Designing an antibody against a Microbacteriaceae glutaminase

The site on this glutaminase posed a problem of mixed chemistry. Acidic and basic side chains lay among leucines, prolines and aromatic rings, so an antibody had to cover greasy surface while finding partners for the charges it buried. All structures and binding changes described here were computed by structure prediction, and none was measured in the lab.

The target sequence was: MAREAAARLREAGARDEALAEFVPARRRLGLPFAPRMRPLGRVWRLGVLLLDAEGGLRATGRVVRAERPVRKSVTAESVAEHRAYRAAAVKGGYAEGETVVFDAAPIDAAALAAGGSSGPLVVQGGRVLVRWSPNQPAAVADFASYLRDRVGLLVDPPGGA

The starting antibody variable domains were: VH: QVQLVESGGGLVQPGGSLRLSCAASGFTFSDYYMSWVRQAPGKGLEWVSAISQSSSIIYYADSVKGRFTISRDNSKNTLYLQMNSLRAEDTAVYYCARIDGINSKNFGFNVWGQGTLVTVSS VL: QSALTQPASVSGSPGQSITISCTGTSSDVENYEYVSWYQQHPGKAPKLMIYGDSKRPSGVSNRFSGSKSGNTASLTISGLQAGDEADYYCSSYGDQGMEFVFGTGTKVEIK

The predicted pose of the binder on its target:
């Protein structure tokens, strides 16, 4: 199913987004290393799920748009953290304005096969469901239907005009 | 021509119910997410609800959760809004809108109907 | 929850440029994805003018331009004309889904 969805997206030329790993600030051999995003590849963002070209699934983690770090200091720590992630994306080689997804954990297929959960995915009554709304924890969709609807949004439908 | 036409608006008492319909033509209805957006007289736009192509994903604004139900019938090219437990603050023009998703990061309400007026008054 | 704040009104003379701001108020800052802008004349349905922060649909004049920096989006109307007198709304959604929000609205007046 996921591999078929990836094939549809690839054939349609659907736009993908950068997947990266956040590497925090470090000192190595006495030298400071700034935080940066390490590229991991490209993914299609399907709401709460990410899909790669091989059919691999991840939970959508955090999303930022790369931004140069010359801004004035801010008063809130959450704003400063967010801007640090944006600057790390530029340090990782992404162009300003480019969307980068990170902190994206792989879906654990073994946990799902055991009837448990992984990220937004949960097994109930032998069916894989998607918790697609953080504001509505009881809101679930059938995995196949969710995937089809999100994939359909990314493939250019015939335009009405 | 691409067109959305709302119907079913009218005068209703508080606590009452109405069902709005939106007839779509000129495009493949089943390919698009659809939405209801309302506007109280003299006020701004307020998003109400959205529904995916298969109805598997449904979103509501907090102001209407538990009272309104969005649905669609792709065989009839029609979007619905069942409104229950209506309140005076639900008085508005209700628009049907098509959500155009060009890709995962670009979208907009690109096709709108003319709107249908719902008045909740005793 | 999330809100997009716009000035209540902006005015300008014919031929001038004006700018309408749209600022997010979420405690998480940067919760909003791409911004779209809508024009609404009295008694009419809204019309999409800008999507994806800065892109124009076919048929929209290049006098309309959009930009976004940080948590503030802007719509600029250059060469202001009488037909530009209308209400303008920004809209966006969160990074997790299709939960939408409209800005508070800005009335543009030609003086």
């Amino acid at each position: 199913m996921a591999r078929e969805a990836a094939a549809r997206l690839r054939e349609a030329g659907a736009r993908d987004e950068a997947l990266a790993e956040f590497v925090p600030a470090r000192r190595r051999l006495g030298l400071p290393f700034a935080p940066r995003m390490r590229p991991l590849g490209r993914v299609w963002r399907l709401g709460v799920l990410l899909l790669d070209a091989e059919g691999g699934l991840r939970a959508t983690g955090r999303v930022v748009r790369a931004e140069r770090p010359v801004r004035k200091s801010v008063t809130a720590e959450s704003v400063a953290e967010h801007r640090a992630y944006r600057a790390a994306a530029v340090k990782g080689g992404y162009a300003e304005g480019e969307t980068v997804v990170f902190d994206a954990a792989p879906i654990d297929a073994a946990a799902l096969a055991a009837g448990g959960s992984s990220g937004p995915l949960v097994v109930q009554g032998g069916r894989v469901l998607v918790r697609w709304s953080p504001n509505q924890p009881a809101a679930v969709a059938d995995f196949a239907s969710y995937l089809r609807d999100r994939v359909g949004l990314l493939v250019d439908p015939p335009g009405g005009a | 021509q691409v067109q959305l036409v709302e119907s079913g608006g009218g005068l209703v008492q508080p606590g009452g119910s109405l069902r709005l319909s939106c007839a779509a033509s000129g495009f493949t209805f089943s390919d698009y997410y659809m939405s209801w957006v309302r506007q109280a007289p003299g006020k701004g736009l307020e998003w109400v609800s959205a529904i995916s192509q298969s109805s598997s994903i449904i979103y509501y604004a907090d102001s209407v959760k538990g009272r309104f139900t969005i649905s669609r019938d792709n065989s009839k090219n029609t979007l619905y809004l069942q409104m229950n437990s209506l309140r005076a603050e639900d008085t508005a023009v209700y628009y049907c809108a098509r959500i155009d998703g060009i890709n995962s990061k670009n979208f907009g309400f690109n096709v709108w109907g003319q709107g249908t007026l719902v008045t909740v008054s005793s | 929850q999330s809100a997009l704040t716009q000035p209540a009104s902006v005015s300008g003379s014919p031929g001038q440029s004006i700018t309408i701001s749209c600022t997010g108020t979420s405690s998480d800052v940067e919760n909003y994805e791409y911004v779209s802008w809508y024009q609404q004349h009295p008694g009419k349905a809204p019309k999409l003018m800008i999507y994806g922060d800065s892109k124009r649909p076919s048929g929209v004049s290049n006098r309309f331009s959009g930009s976004k920096s940080g948590n503030t989006a802007s719509l600029t109307i250059s060469g202001l004309q009488a037909g530009d007198e209308a209400d303008y709304y920004c809209s966006s959604y969160g990074d997790q889904g299709m939960e939408f929000v409209f800005g508070t609205g800005t009335k543009v007046e030609i003086k």

Numbering runs sequentially along each chain. Antibody residues are labelled heavy or light, and all others belong to the target.

In the starting model, heavy S52, Q53, S54 and S56 gathered around D149, while heavy Y33 and light M98 lay against L153. Each mutant was built on the running best and compared with it.

The first mutant, heavy S55Y/heavy G101M/light Q96Y, had much weaker predicted binding. The original residues had only grazed D149, L153 and P134, respectively, and the mutant could not be placed reliably. The larger side chains may have lacked room, but no single one could be blamed.

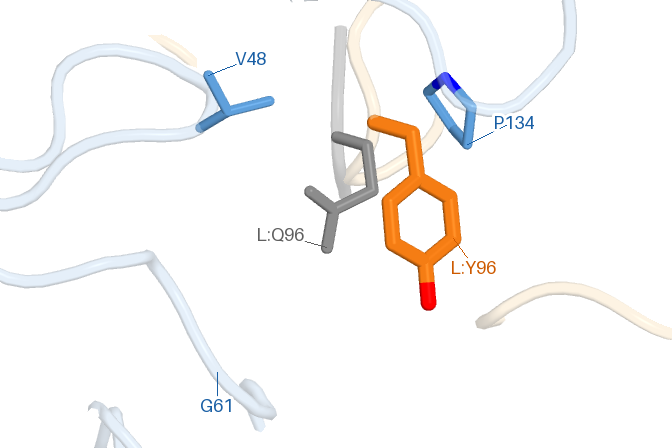
Light Q96Y is overlaid on the earlier pose near V48, G61 and P134, with the old side chain gray, the new one orange and target residues blue. These views use one predicted model apiece and draw its polar contacts as dashes; some don't hold up in repeat predictions, and the text doesn't count them.

Light E33Y alone greatly reduced predicted binding. The glutamate had formed a salt bridge with R45, and with tyrosine no dependable pose emerged. A neutral ring apparently could not stand in for a carboxylate positioned against that arginine.

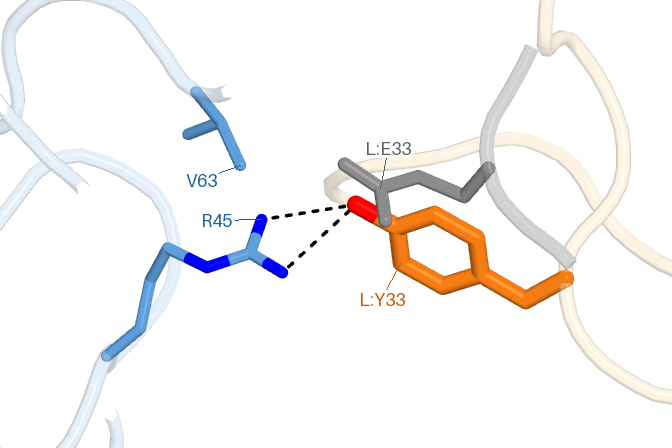
Light E33Y is shown with R45 and V63.

With heavy S52W/heavy S56R/light S27L, the modelled interaction got far weaker. Both heavy serines had hydrogen-bonded to D149, whereas light S27 had no lasting contact. The new pose was uncertain, though crowding around the aspartate was a plausible cause.

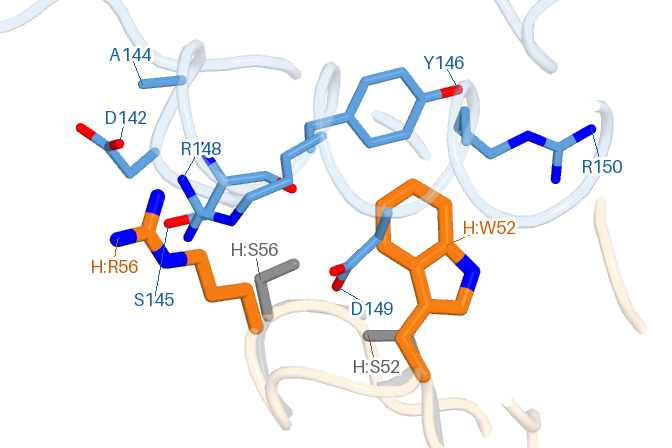
Heavy S56R and S52W are overlaid on the earlier pose near S145, Y146 and D149.

For heavy I102S/heavy N103R/light N31K, the predicted effect was strongly positive, and this became the running best. Heavy I102 and N103 had merely brushed L154. Now heavy S102 made a backbone-to-backbone hydrogen bond with L153, and heavy R103 made one with R15 while resting against A14. Heavy K105 also left the like-charged R15 and met E17. Light position 31 made no steady contact before or after. The third heavy loop seemed to have settled closer to the target's main chain, although the substitutions were not tested separately.

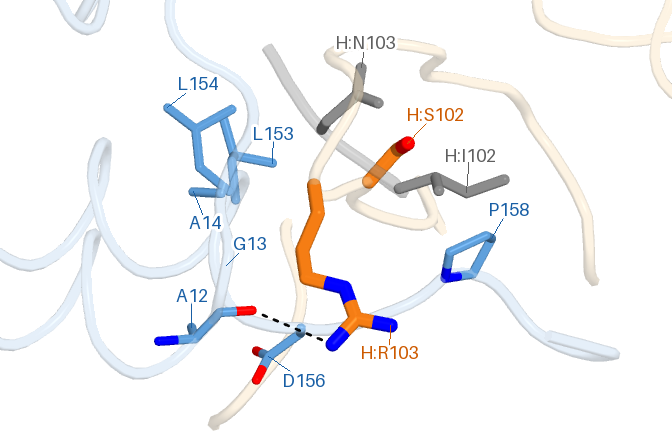
Heavy N103R and I102S are shown with A12, A14, L153 and L154.

Heavy Y33H/heavy S102I/heavy F107L made predicted binding much weaker. The histidine and leucine still touched L153, but the tyrosine's hydrogen bond to the D149 backbone vanished, as did the bond from heavy position 102 to L153. The pose shifted, and heavy Q53 also let go of D149. Keeping hydrophobic contact with L153 did not appear to be enough.

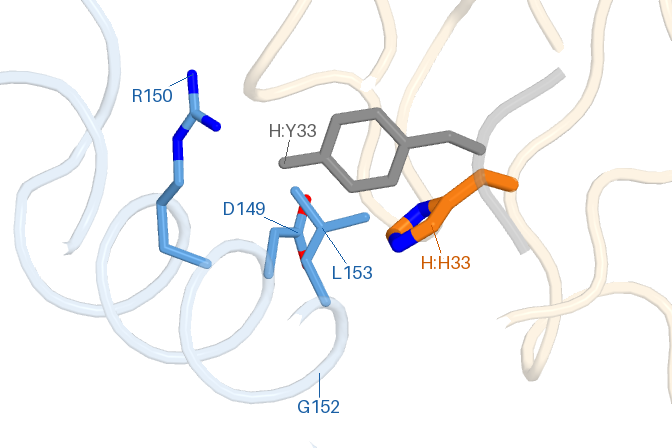
Heavy Y33H is shown with D149, R150 and L153.

Heavy S52R, on its own, sharply reduced predicted binding. The serine's hydroxyl had bonded to D149, and the arginine mutant found no convincing pose. Arginine beside aspartate sounds attractive, but this closely held position probably had no space for so long a side chain.

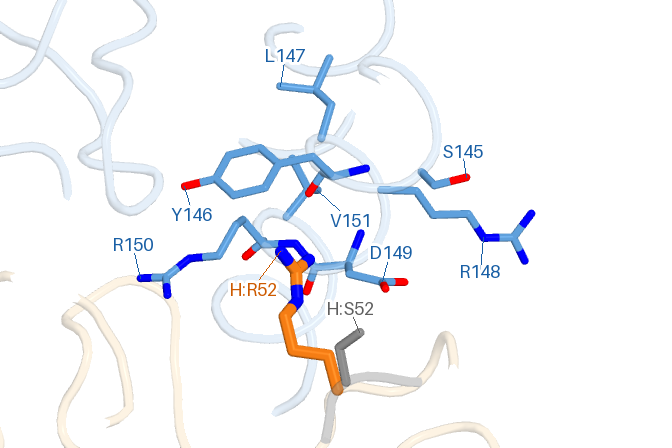
Heavy S52R is overlaid on the earlier pose near Y146, D149 and R150.

The predicted effect of heavy S56I/light Y34I/light D53E was strongly negative. The isoleucine at heavy 56 gained packing against A141 and S145. However, light Y34 had lain against R65 and light D53 had formed a salt bridge with it, and neither replacement held on. Glutamate kept the charge, so reach and orientation presumably mattered too.

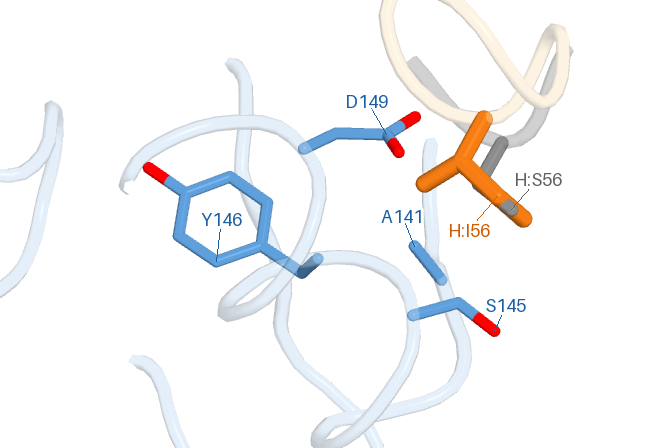
Heavy S56I is shown with A141, S145 and D149.

Heavy S56Y gave far weaker predicted binding. In the running best, this serine only skimmed the surface around A141, S145 and D149, yet tyrosine left the pose unresolved. The gap was probably too narrow for an aromatic ring.

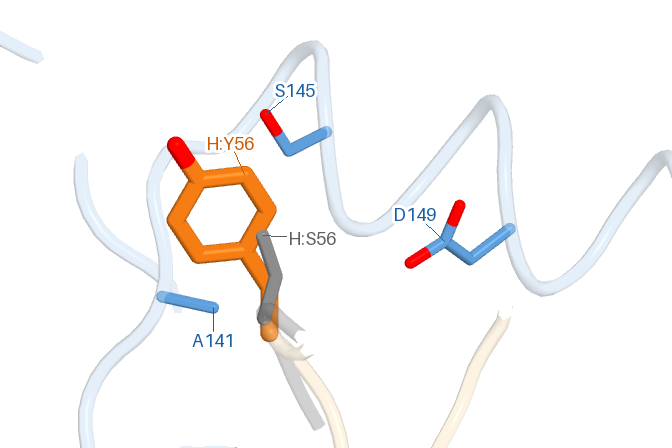
Heavy S56Y is overlaid on the earlier pose near A141, S145 and D149.

Heavy S104L/light D95V/light Q96I weakened the modelled interaction greatly. Heavy S104 had hardly touched R15, but light D95 had bonded through its backbone to R45, and light Q96 to the backbone of G61. No reliable pose remained. Branched hydrocarbons may have suited this polar stretch poorly.

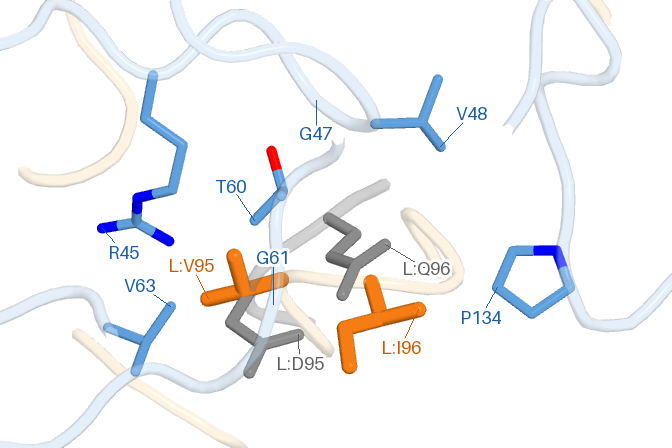
Light Q96I and D95V are overlaid on the earlier pose near R45, T60, G61 and V63.

Predicted binding was also much reduced by heavy S52L/heavy S102T/light E33D. The original residues had held D149, the L153 backbone and R45, respectively, and the mutant had no trustworthy placement. Leucine removed a hydroxyl, threonine added a branch and aspartate shortened an acid's reach, and any of these could have mattered.

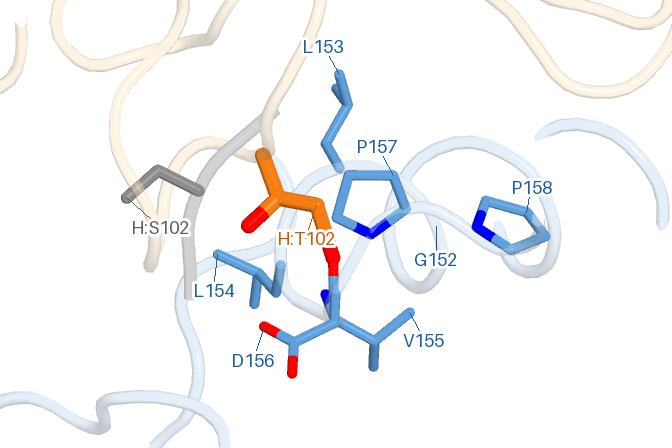
Heavy S102T is shown with L153, L154 and D156.

Heavy D31E/heavy Y59F/heavy G101V had a large negative predicted effect. Heavy D31 had sat near the like-charged D156, heavy Y59 against W132, and heavy G101 just beside L153 and P157. The model could not settle on a pose. Glutamate did nothing to remove the negative charge, and valine may have crowded or stiffened the loop.

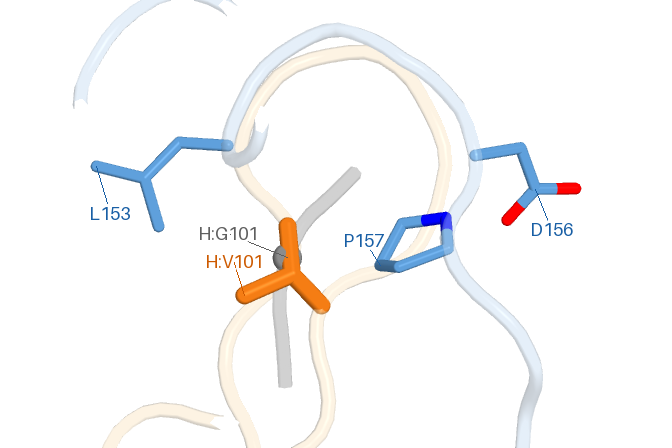
Heavy G101V is shown with L153, D156 and P157.

With heavy D31Q/heavy S52T/heavy G101N, predicted binding was much weaker. Locally, things looked reasonable: glutamine removed the repulsion with D156, threonine kept the bond to D149, and asparagine gained one to the L153 backbone. Elsewhere, though, heavy Q53 and R103 lost their hydrogen bonds to the target's main chain. A new local contact may have come at the expense of the wider fit.

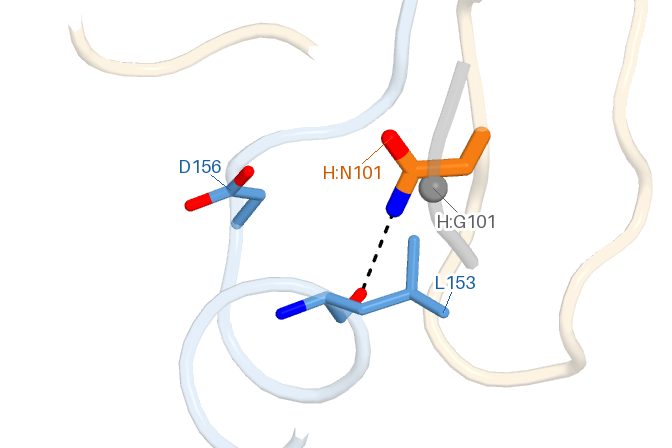
Heavy G101N is shown with L153 and D156.

Heavy D100N improved predicted binding and was carried forward as the running best. The aspartate had only grazed P158 and G159, whereas asparagine packed against P158. Since the two are nearly the same size, the likely benefit was the loss of charge, which makes lying against a proline ring less costly.

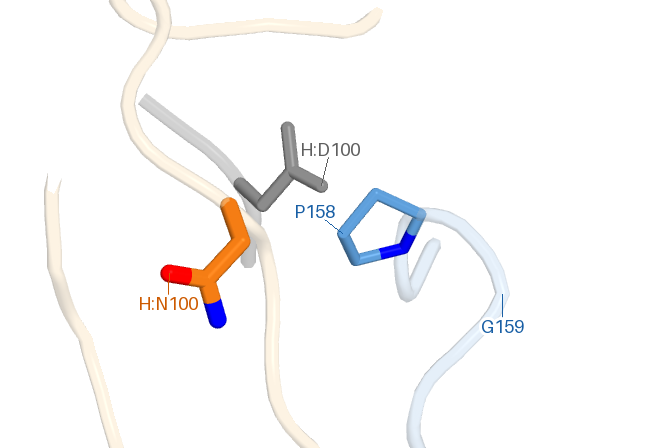
Heavy D100N is shown with P158 and G159.

The modelled interaction got far weaker with heavy S102Y/light D53E/light E99G. Heavy S102 had bonded to L153 and light D53 had paired with R65, while light E99 scarcely reached S133. No clear pose survived. Either of the two bonded positions could have been responsible, but neither was isolated.

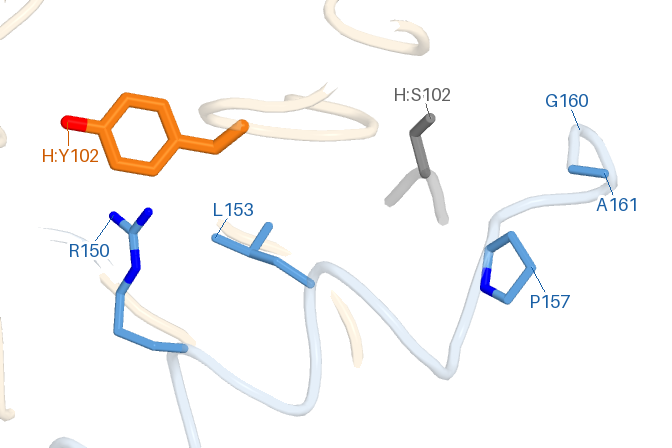
Heavy S102Y is overlaid on the earlier pose near R150, L153 and P157.

Heavy Y33W/heavy S104I/light Q96T reduced predicted binding by a wide margin. Tryptophan stayed on L153 and isoleucine made only glancing contact, but the shorter threonine lost glutamine's hold on T60 and G61. The pose moved, and heavy Q53 and S102 lost their bonds to the target's backbone, suggesting that the disturbance had spread across the interface.

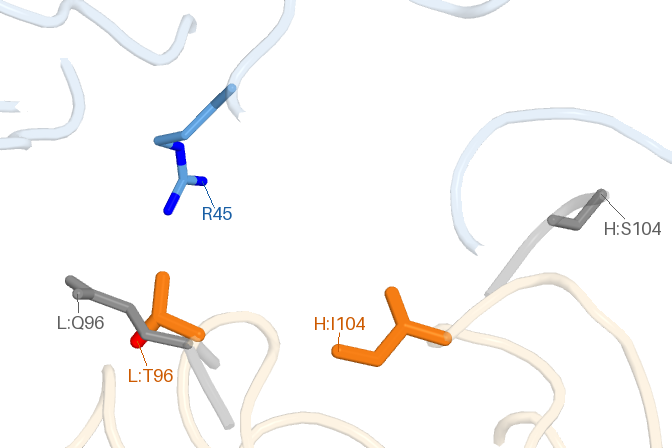
Light Q96T and heavy S104I are shown with R45, the old binder overlaid on the new pose.

Heavy Y32M/heavy Y33W/heavy N100M left predicted binding essentially unchanged, so the running best was kept. Here the tryptophan added packing on D149 and R150 and a hydrogen bond to the D149 backbone. Methionine at heavy 100 stayed against P158, but methionine at heavy 32 gave up the tyrosine's contact with it. Gains and losses may have cancelled, and tryptophan could evidently fit in this company.

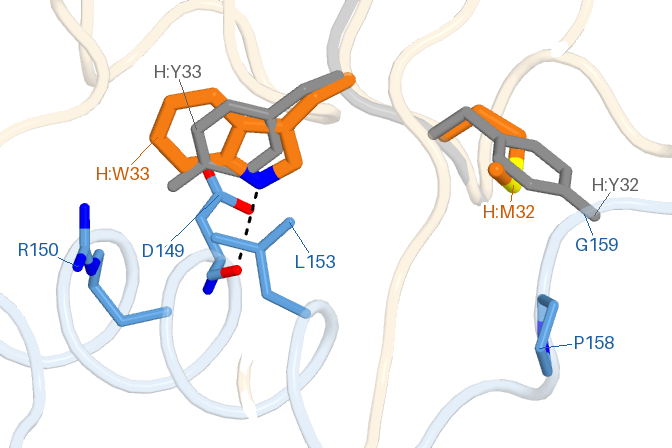
Heavy Y33W and Y32M are shown with D149, R150, L153 and P158.

For heavy Y33H/heavy Q53K/heavy S54R, the predicted effect was strongly negative. Histidine remained on L153, and arginine formed a salt bridge with D149, but it also approached the positive R148. Lysine lost glutamine's bond to the D149 backbone. The pose shifted, pulling heavy I57 and Y59 off W132 and breaking the bond from heavy S102 to L153. The salt bridge apparently could not repay those losses.

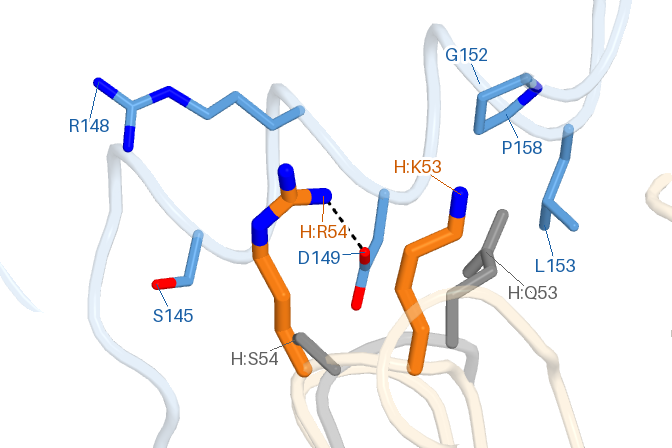
Heavy S54R and Q53K are shown with S145, R148, D149 and L153.

The best design overall carried heavy D100N/heavy I102S/heavy N103R/light N31K. Its modelled interface was confident, and its predicted binding was far stronger than at the start.

Its sequence was: VH: QVQLVESGGGLVQPGGSLRLSCAASGFTFSDYYMSWVRQAPGKGLEWVSAISQSSSIIYYADSVKGRFTISRDNSKNTLYLQMNSLRAEDTAVYYCARINGSRSKNFGFNVWGQGTLVTVSS VL: QSALTQPASVSGSPGQSITISCTGTSSDVEKYEYVSWYQQHPGKAPKLMIYGDSKRPSGVSNRFSGSKSGNTASLTISGLQAGDEADYYCSSYGDQGMEFVFGTGTKVEIK

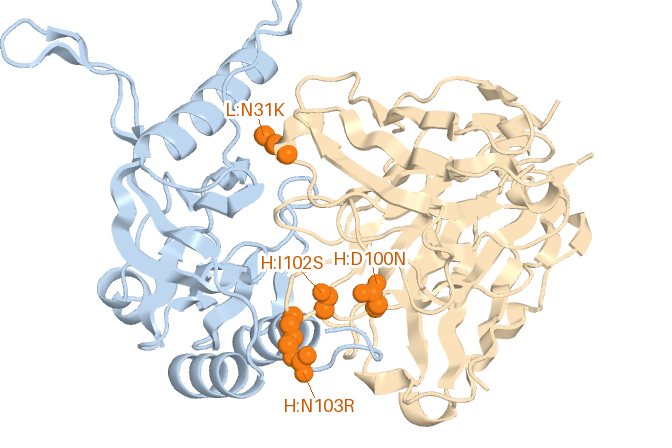
The whole final complex is shown with the target pale blue, the binder pale orange and the substituted side chains as orange spheres.

So what did this target want? Around D149, the predictions favored compact hydrogen-bonding residues: serines at heavy 52 and 54, glutamine at heavy 53, and a small neighbor at heavy 56. They favored a third heavy loop lying against the target's main chain, with glycine at 101, serine at 102, arginine at 103 and an uncharged residue at 100 beside P158. Heavy Y33, heavy F107 and light M98 covered L153, while heavy I57 and Y59 covered W132. On the light chain, the favored arrangement kept E33 against R45, D53 and Y34 against R65, and the polar D95 and Q96 along the neighboring strands.

The predictions argued most directly against arginine at heavy 52, tyrosine at heavy 56 and replacing the acid at light 33 with tyrosine, since each was tested alone. More tentatively, they disfavored changing the length of a salt-bridging acid, or gaining one contact while giving up hydrogen bonds to the target's backbone.